# Sequence changes in a nanobody against a PTS transporter IIB subunit

The starting design is a 121-residue nanobody that sits on a mostly helical face of its target, the PTS mannose/fructose/sorbose transporter subunit IIB from Holdemania massiliensis. Every structure and outcome here is computed, with no experiment behind it.

Target sequence: MKITMARIDNRLLHGIVIAQYLPQADCQRIMVIDDEVANNPKKKEMMMFAKPDGYAASIIPLAKALENFKNSKYEGQRIFILAKTPQVFSALLEIGVPIPELIIGATDRLNEGIKLSNRAYISEEEADVCRHIQQLGTRIIVQHAPSVTPVDLSKIIH

Starting nanobody: EVQLVESGGGLVQAGGFLRLSCELRGSTINLLFMAWFRQAPGKEREFVAGMTRKTHYAEFVKGRFTISRDNAKSTVYLQMSSLKPEDTAIYFCARAYYVSGRWSEEYALYWGRGTQVTVSS

Computed backbone of the complex, before any changes:
Amino acid sequence: MKITMARIDNRLLHGIVIAQYLPQADCQRIMVIDDEVANNPKKKEMMMFAKPDGYAASIIPLAKALENFKNSKYEGQRIFILAKTPQVFSALLEIGVPIPELIIGATDRLNEGIKLSNRAYISEEEADVCRHIQQLGTRIIVQHAPSVTPVDLSKIIH
Amino acid sequence: EVQLVESGGGLVQAGGFLRLSCELRGSTINLLFMAWFRQAPGKEREFVAGMTRKTHYAEFVKGRFTISRDNAKSTVYLQMSSLKPEDTAIYFCARAYYVSGRWSEEYALYWGRGTQVTVSS
């Protein structure tokens, strides 16, 4: 099992992700980890409809993702993970799911907190989670779209 | 393997004090994502106090309990004062995240075995 791409995106599976990141993700499964979407049948159905053919998909709550990884459900798969918050990736790392790199693309928080880019802001608490993720060995970059030059988070926060 | 070991529970009279301890053993992990939950008989487990960079408290314990940490000992504490019979429960230490403005057991990765607190009238 391998996490080939991990991205924080407040819209989860949407245009930029589908058109620009997914083609380079080298993945078999798209995994959206989000309690709100996973527990809302209409939002879940809409997001599943947006999925391109040829990919397996999971739209699941965090607790279910943690259970499934602990039980080796995704053995042998290459997975692109999308979530809205860094806590999701921190939790996965702590149970032993290796994540080489995390992309901070876009956040619901805008114009308050710590500015990472024009599209991404984090709170002090989220910054602490990101520092923890880095300490666990994950490189964090800030990048809205693949055409944008990535900025290593370590250049923005310490 | 991560382990959480609670201690410090016991029997105390109403108005009394206890300090619970939770030692974090295993891999190197910071103490910024730790919480105390409790469960009274026949009730659901509920959030008591949590620690990120800030401290967080359930309303029913605000002003009576204090969460703290000792990084050198890898230990989180819950200092309980002005104890009431209603505080009688098993208290659990958890490695848990504060997500979307709340603490819930759904975001807990690891649990201790719990320590009994009994407050007599």

Numbering runs sequentially along each chain, without an antibody scheme. The nanobody's CDR1 and CDR2 loops lie along the target helix carrying Glu125, Asp128 and His132. CDR3 covers the stretch from target Gln87 to Glu94 and reaches across to Asp35 and Leu62.

Each step mutates the best design so far, which I call the reference, and is compared with it.

## Step 1: Threonine 52 to serine, tyrosine 97 to glutamine

One would expect this double mutant to bind far more weakly than the reference. In CDR2, Thr52 rests against target Glu125, which serine only grazes. In CDR3, Tyr97 lies over target Gln87, Ser90 and Ala91 and hydrogen bonds to Ser90 and Glu94, while glutamine keeps only faint contact with that helix.

Binder Asn30 and Phe33 also lose target His132, and binder Arg53 stops packing against Asp128. Losing the ring looks like the larger disruption, but the two mutations cannot be separated here.

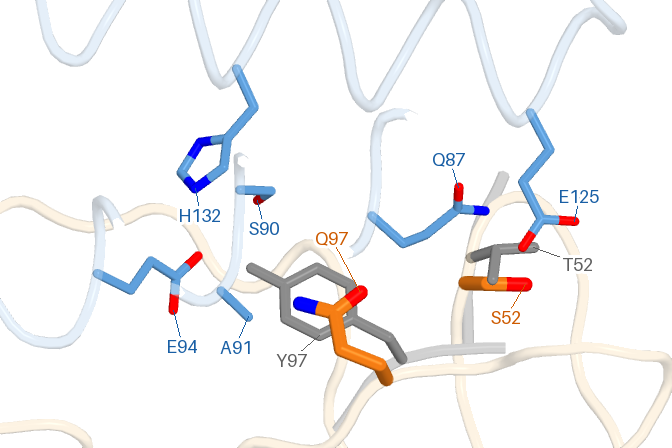
Threonine 52 to serine and tyrosine 97 to glutamine near target Gln87, Ser90, Glu94 and Glu125, with old side chains gray, new ones orange and target residues blue. The close-ups each come from a single predicted structure, whose polar contacts are dashed; the text follows the consensus of the predictions, so the two can differ.

## Step 2: Isoleucine 29 to asparagine

This variant is predicted to bind about as strongly as the reference. Ile29 in CDR1 only brushes target His132, and asparagine makes no lasting contact. There is apparently little to lose, and the reference keeps isoleucine.

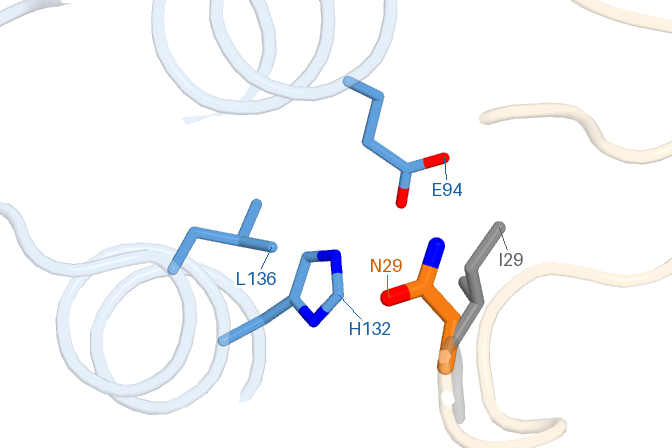
Isoleucine 29 to asparagine, with target Glu94, His132 and Leu136.

## Step 3: Leucine 32 to alanine

In the model, this mutation seems to hurt binding. Leu32 in CDR1 leans on target Asp128, which alanine's methyl group no longer reliably reaches. The hydrogen bond from binder Asn30 to target His132 disappears too, so leucine may help seat the surrounding loop. It stays.

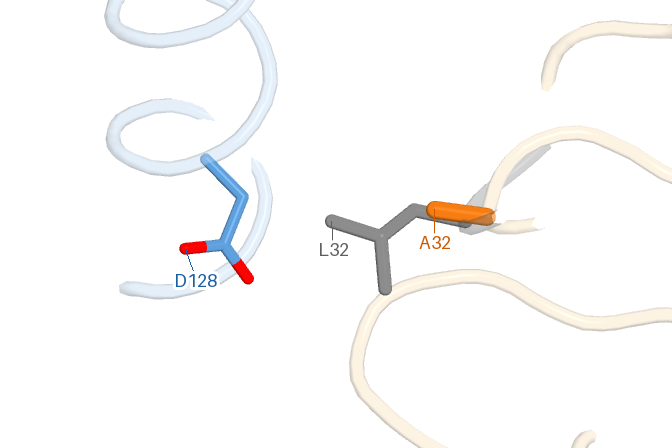
Leucine 32 to alanine beside target Asp128.

## Step 4: Tyrosine 98 to phenylalanine

Expect roughly unchanged binding from this one. The CDR3 residue hydrogen bonds to target Gln87 through its backbone, so removing the side-chain hydroxyl leaves that bond intact. Phenylalanine adds some packing against target Glu125 with no clear benefit, and the mutation is not carried forward.

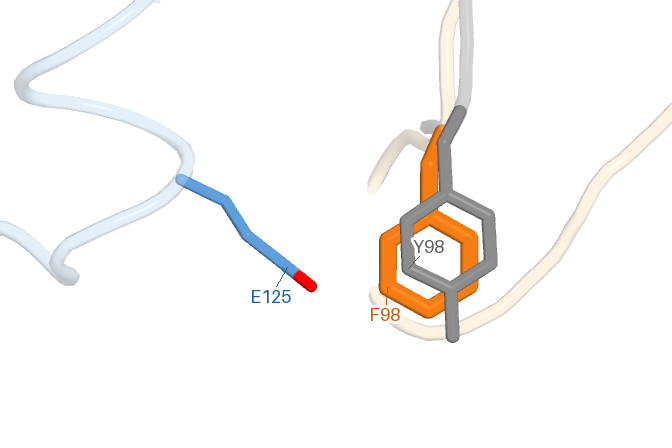
Tyrosine 98 to phenylalanine next to target Glu125.

## Step 5: Tyrosine 97 to arginine

The computed binding is far weaker than the reference's. The model cannot settle on a placement for this variant, so there are no new contacts to interpret.

Arginine might look like a good partner for target Glu94, but tyrosine offers a flat ring over Gln87, Ser90 and Ala91 as well as hydrogen bonds. Together with step 1, this suggests that a flexible polar chain is a poor substitute for that combination.

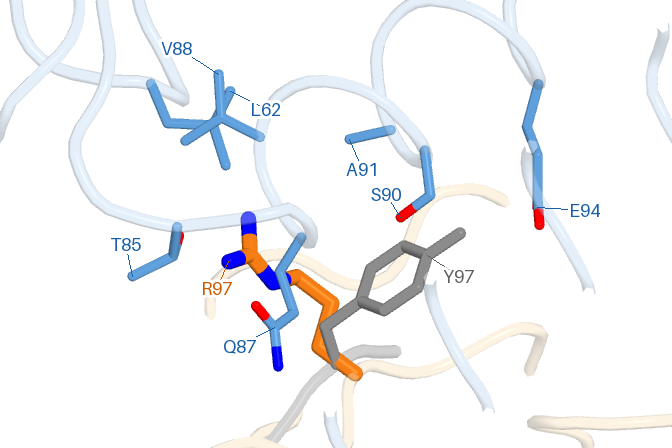
Tyrosine 97 to arginine, with target Gln87, Ser90, Ala91 and Glu94.

## Step 6: Glutamate 106 to aspartate

This mutation is predicted to help binding, and the variant becomes the reference. Glu106 in CDR3 puts a negative charge near target Asp35, and so does aspartate. A shorter side chain might ease the repulsion, but the contacts do not explain the gain.

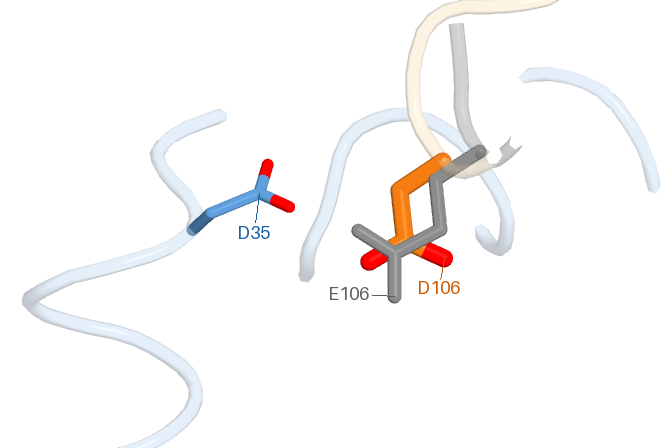
Glutamate 106 to aspartate near target Asp35.

## Step 7: Tyrosine 107 to asparagine

One would expect this variant to bind more weakly than the new reference. Tyr107 in CDR3 lies against target Asp35 and Leu62, whereas asparagine hardly reaches either. Across the interface, binder Arg53 also loses its packing against target Glu124. A small amide probably cannot cover the leucine as an aromatic ring does, and tyrosine stays.

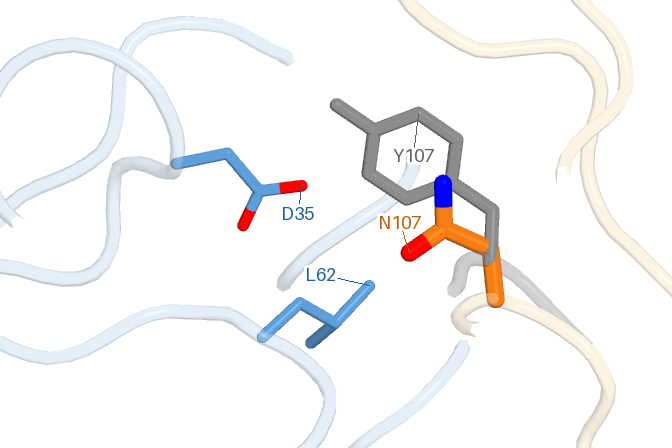
Tyrosine 107 to asparagine beside target Asp35 and Leu62.

## Step 8: Tyrosine 107 to aspartate

Here the predicted binding is far weaker, and the modelled complex has no reliable arrangement. Aspartate gives up the ring, as asparagine does, and would also bring a negative charge toward target Asp35. That repulsion could account for the larger loss, though there is no dependable structure to check it against.

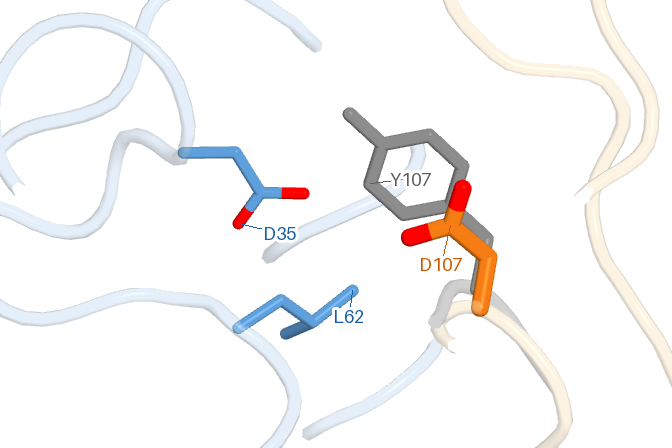
Tyrosine 107 to aspartate, with target Asp35 and Leu62.

## Step 9: Arginine 53 to asparagine

The model suggests that this mutation hurts binding badly. In the current reference, Arg53 in CDR2 lies along target Glu124 and Glu125 and forms salt bridges with Glu124 and Asp128, despite the nearby positive charge of target Arg131. Asparagine keeps only the packing against Glu125.

New hydrogen bonds from binder His56 to target Glu125 and from binder Tyr107 to target Asp35 do not compensate. This acidic patch appears to want a long, positively charged side chain.

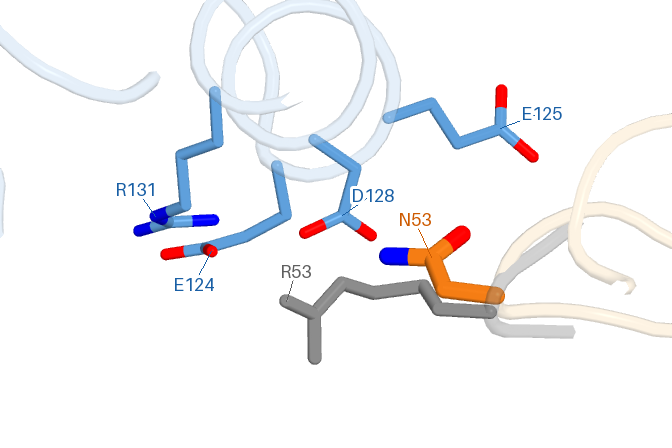
Arginine 53 to asparagine among target Glu124, Glu125, Asp128 and Arg131.

## Step 10: Arginine 95 to tryptophan, tyrosine 110 to tryptophan

Expect much weaker binding from this pair of CDR3 mutations. Both original residues engage target Glu94, Arg95 through a salt bridge and Tyr110 through a hydrogen bond to its backbone. The tryptophans only pack against it, with Trp95 also meeting target His132.

Binder Tyr97 loses its own hydrogen bond to Glu94, although Tyr107 gains one to target Asp35. Stripping a carboxylate of its polar partners while crowding it with rings is a plausible cost, but neither mutation can be blamed alone.

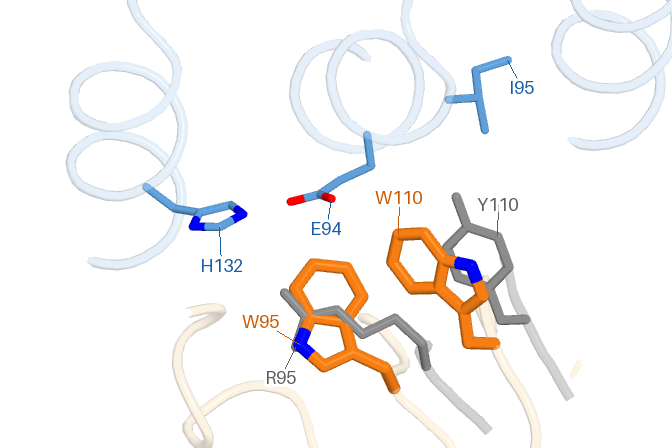
Arginine 95 to tryptophan and tyrosine 110 to tryptophan around target Glu94, Ile95 and His132.

## Step 11: Isoleucine 29 to tryptophan, lysine 54 to arginine

This variant is predicted to bind more strongly, and both mutations enter the reference. Ile29 has no stable target contact at this point, while tryptophan spans target Glu94, His132 and Leu136. In CDR2, Lys54 only skims target Glu125, whereas arginine forms a salt bridge with it. Binder Tyr107 gains a hydrogen bond to target Asp35, and binder Asn30 loses its bond to His132.

Either mutation, or both, could supply the gain. The neutral result in step 2 fits the idea that position 29 needs a large side chain to contribute much.

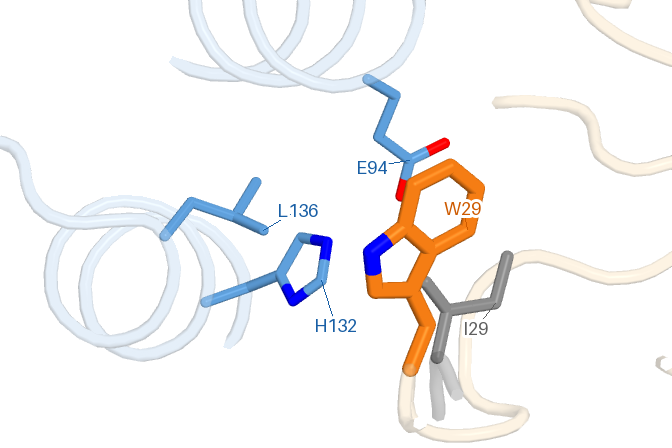
Isoleucine 29 to tryptophan, with target Glu94, His132 and Leu136.

## Step 12: Arginine 53 to glutamine

In the model, this mutation seems to hurt binding a great deal. Glutamine is longer than asparagine and manages a hydrogen bond to target Asp128, but arginine's salt bridges and its packing along Glu124 and Glu125 are gone. Binder Tyr97 adds packing against target Glu94 without rescuing the design. A neutral hydrogen bond apparently cannot replace the charge pairing.

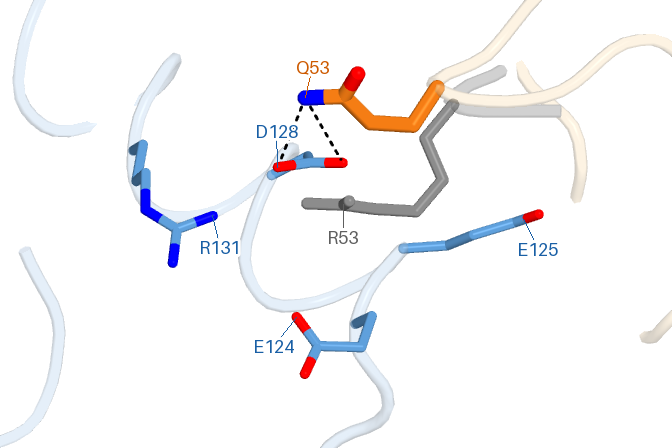
Arginine 53 to glutamine, with target Glu124, Glu125, Asp128 and Arg131.

## Step 13: Phenylalanine 33 to lysine, tyrosine 107 to arginine

One would expect this double mutant to bind far more weakly, and its position on the target is uncertain. In the reference, Phe33 in CDR1 covers target Val129 and His132, while Tyr107 contacts target Leu62 and hydrogen bonds to Asp35.

Both replacements put a charge where a ring meets partly nonpolar surface, which may be costly even with acidic residues close by. Their individual effects remain unknown.

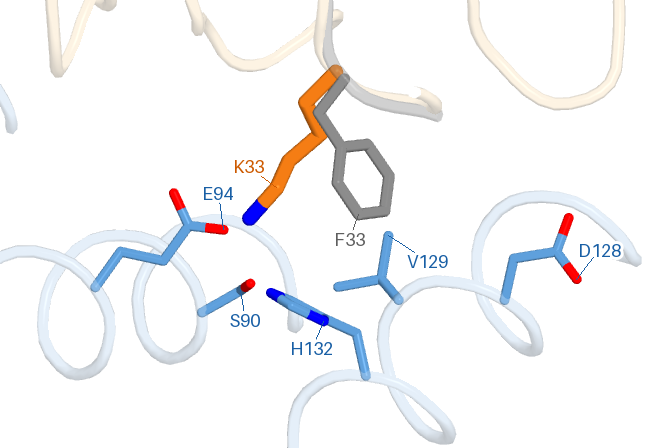
Phenylalanine 33 to lysine near target Asp128, Val129 and His132, with the variant laid onto the earlier design's pose.

## Step 14: Valine 99 to tyrosine

The computed binding is stronger, so this variant becomes the reference. Val99 in CDR3 rests on target Gln87. Tyrosine instead reaches target Asp35, Leu62 and Val88, and hydrogen bonds to Asp35. The chemistry looks well matched, with a ring for the nonpolar side chains and a hydroxyl for the carboxylate.

Binder Arg95 and Tyr97 also gain packing against target Glu94. These additions seem to outweigh the lost backbone hydrogen bond from binder Tyr98 to target Gln87.

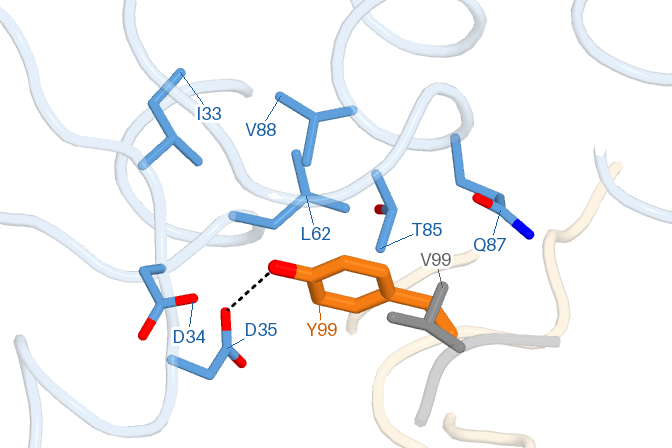
Valine 99 to tyrosine among target Asp35, Leu62, Gln87 and Val88.

## Step 15: Arginine 95 to lysine

This swap is predicted to hurt binding severely. By now Arg95 packs against target Glu94, forms a salt bridge with it and hydrogen bonds to target His132. Lysine retains only the salt bridge.

Positive charge alone therefore seems insufficient. Arginine's broad, flat guanidinium group can donate hydrogen bonds over a wider span than lysine's amine, which probably lets it link the two target helices. Arginine stays.

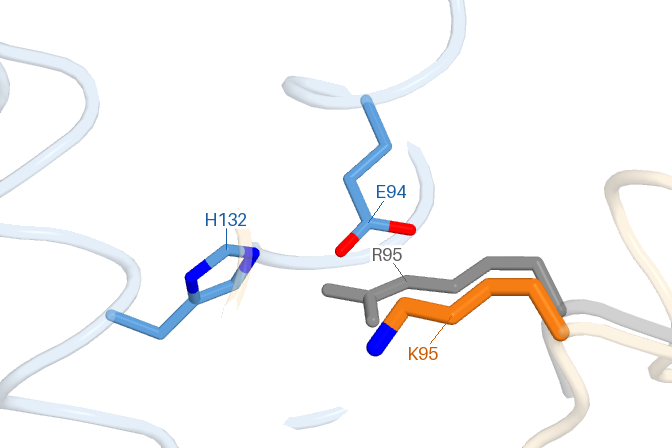
Arginine 95 to lysine, with target Glu94 and His132.

## Step 16: Arginine 53 to tyrosine

Expect far weaker binding than the reference. Tyrosine preserves the packing against target Glu124 and Glu125 but cannot form arginine's salt bridges. Binder Arg54 loses its salt bridge to Glu125 too, and Thr52 trades a hydrogen bond to that residue for simple packing.

Further away, binder Arg95 loses packing against target Glu94, while Leu109 gains a backbone hydrogen bond to target Lys70. Asparagine, glutamine and tyrosine differ in size but all lack the positive charge, making it the likeliest common explanation.

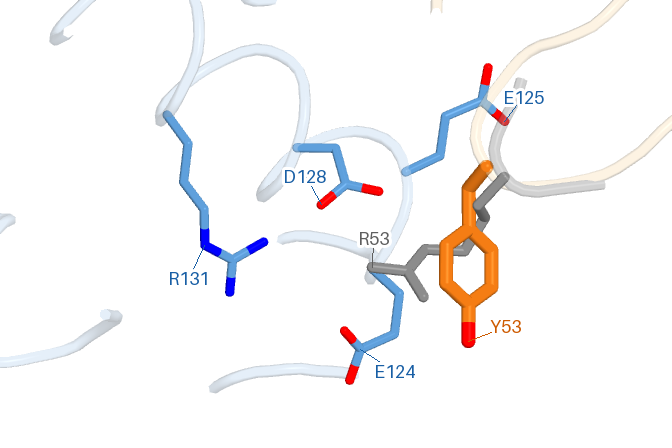
Arginine 53 to tyrosine beside target Glu124, Glu125, Asp128 and Arg131.

## The resulting design

The best design is the one from step 14. It carries isoleucine 29 to tryptophan, lysine 54 to arginine, valine 99 to tyrosine and glutamate 106 to aspartate. It is predicted to bind far more strongly than the start, and its interface is modelled with confidence.

Final nanobody: EVQLVESGGGLVQAGGFLRLSCELRGSTWNLLFMAWFRQAPGKEREFVAGMTRRTHYAEFVKGRFTISRDNAKSTVYLQMSSLKPEDTAIYFCARAYYYSGRWSEDYALYWGRGTQVTVSS

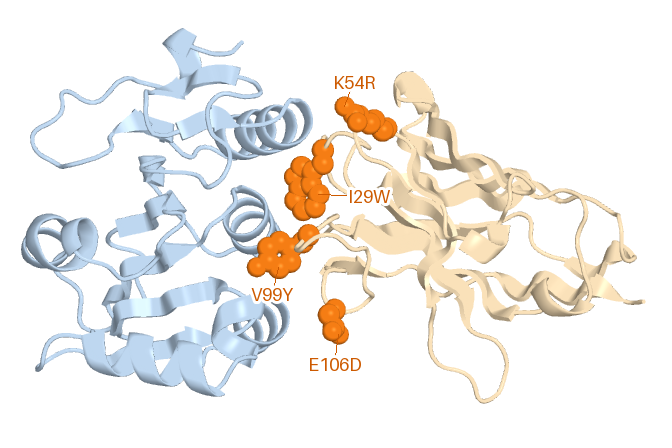
The whole final complex, with the target pale blue, the binder pale orange and the side chains that differ from the start as orange spheres.

## What this target wants from a binder

The predictions favor arginine at binder position 53, facing target Glu124 and Asp128, and at 95, between target Glu94 and His132. They also favor tyrosines where nonpolar surface adjoins a hydrogen-bond partner: position 97 over target Ser90, Ala91 and Glu94, and positions 99 and 107 at target Asp35 and Leu62.

Leucine at binder position 32 is preferred to alanine, and aspartate at 106 to glutamate, the latter for unclear reasons. Trp29 and Arg54 are favored as a pair. Phe33 and Tyr110 are sensible to keep, though each changes only alongside another mutation, while position 98 tolerates phenylalanine.

The modelled results argue against neutral residues at binder position 53, lysine at 95, and replacing the rings at 97 or 107 with polar or charged chains. Although this face of the target is acidic, positive charge seems to pay only where the side chain also has the shape and reach to fit.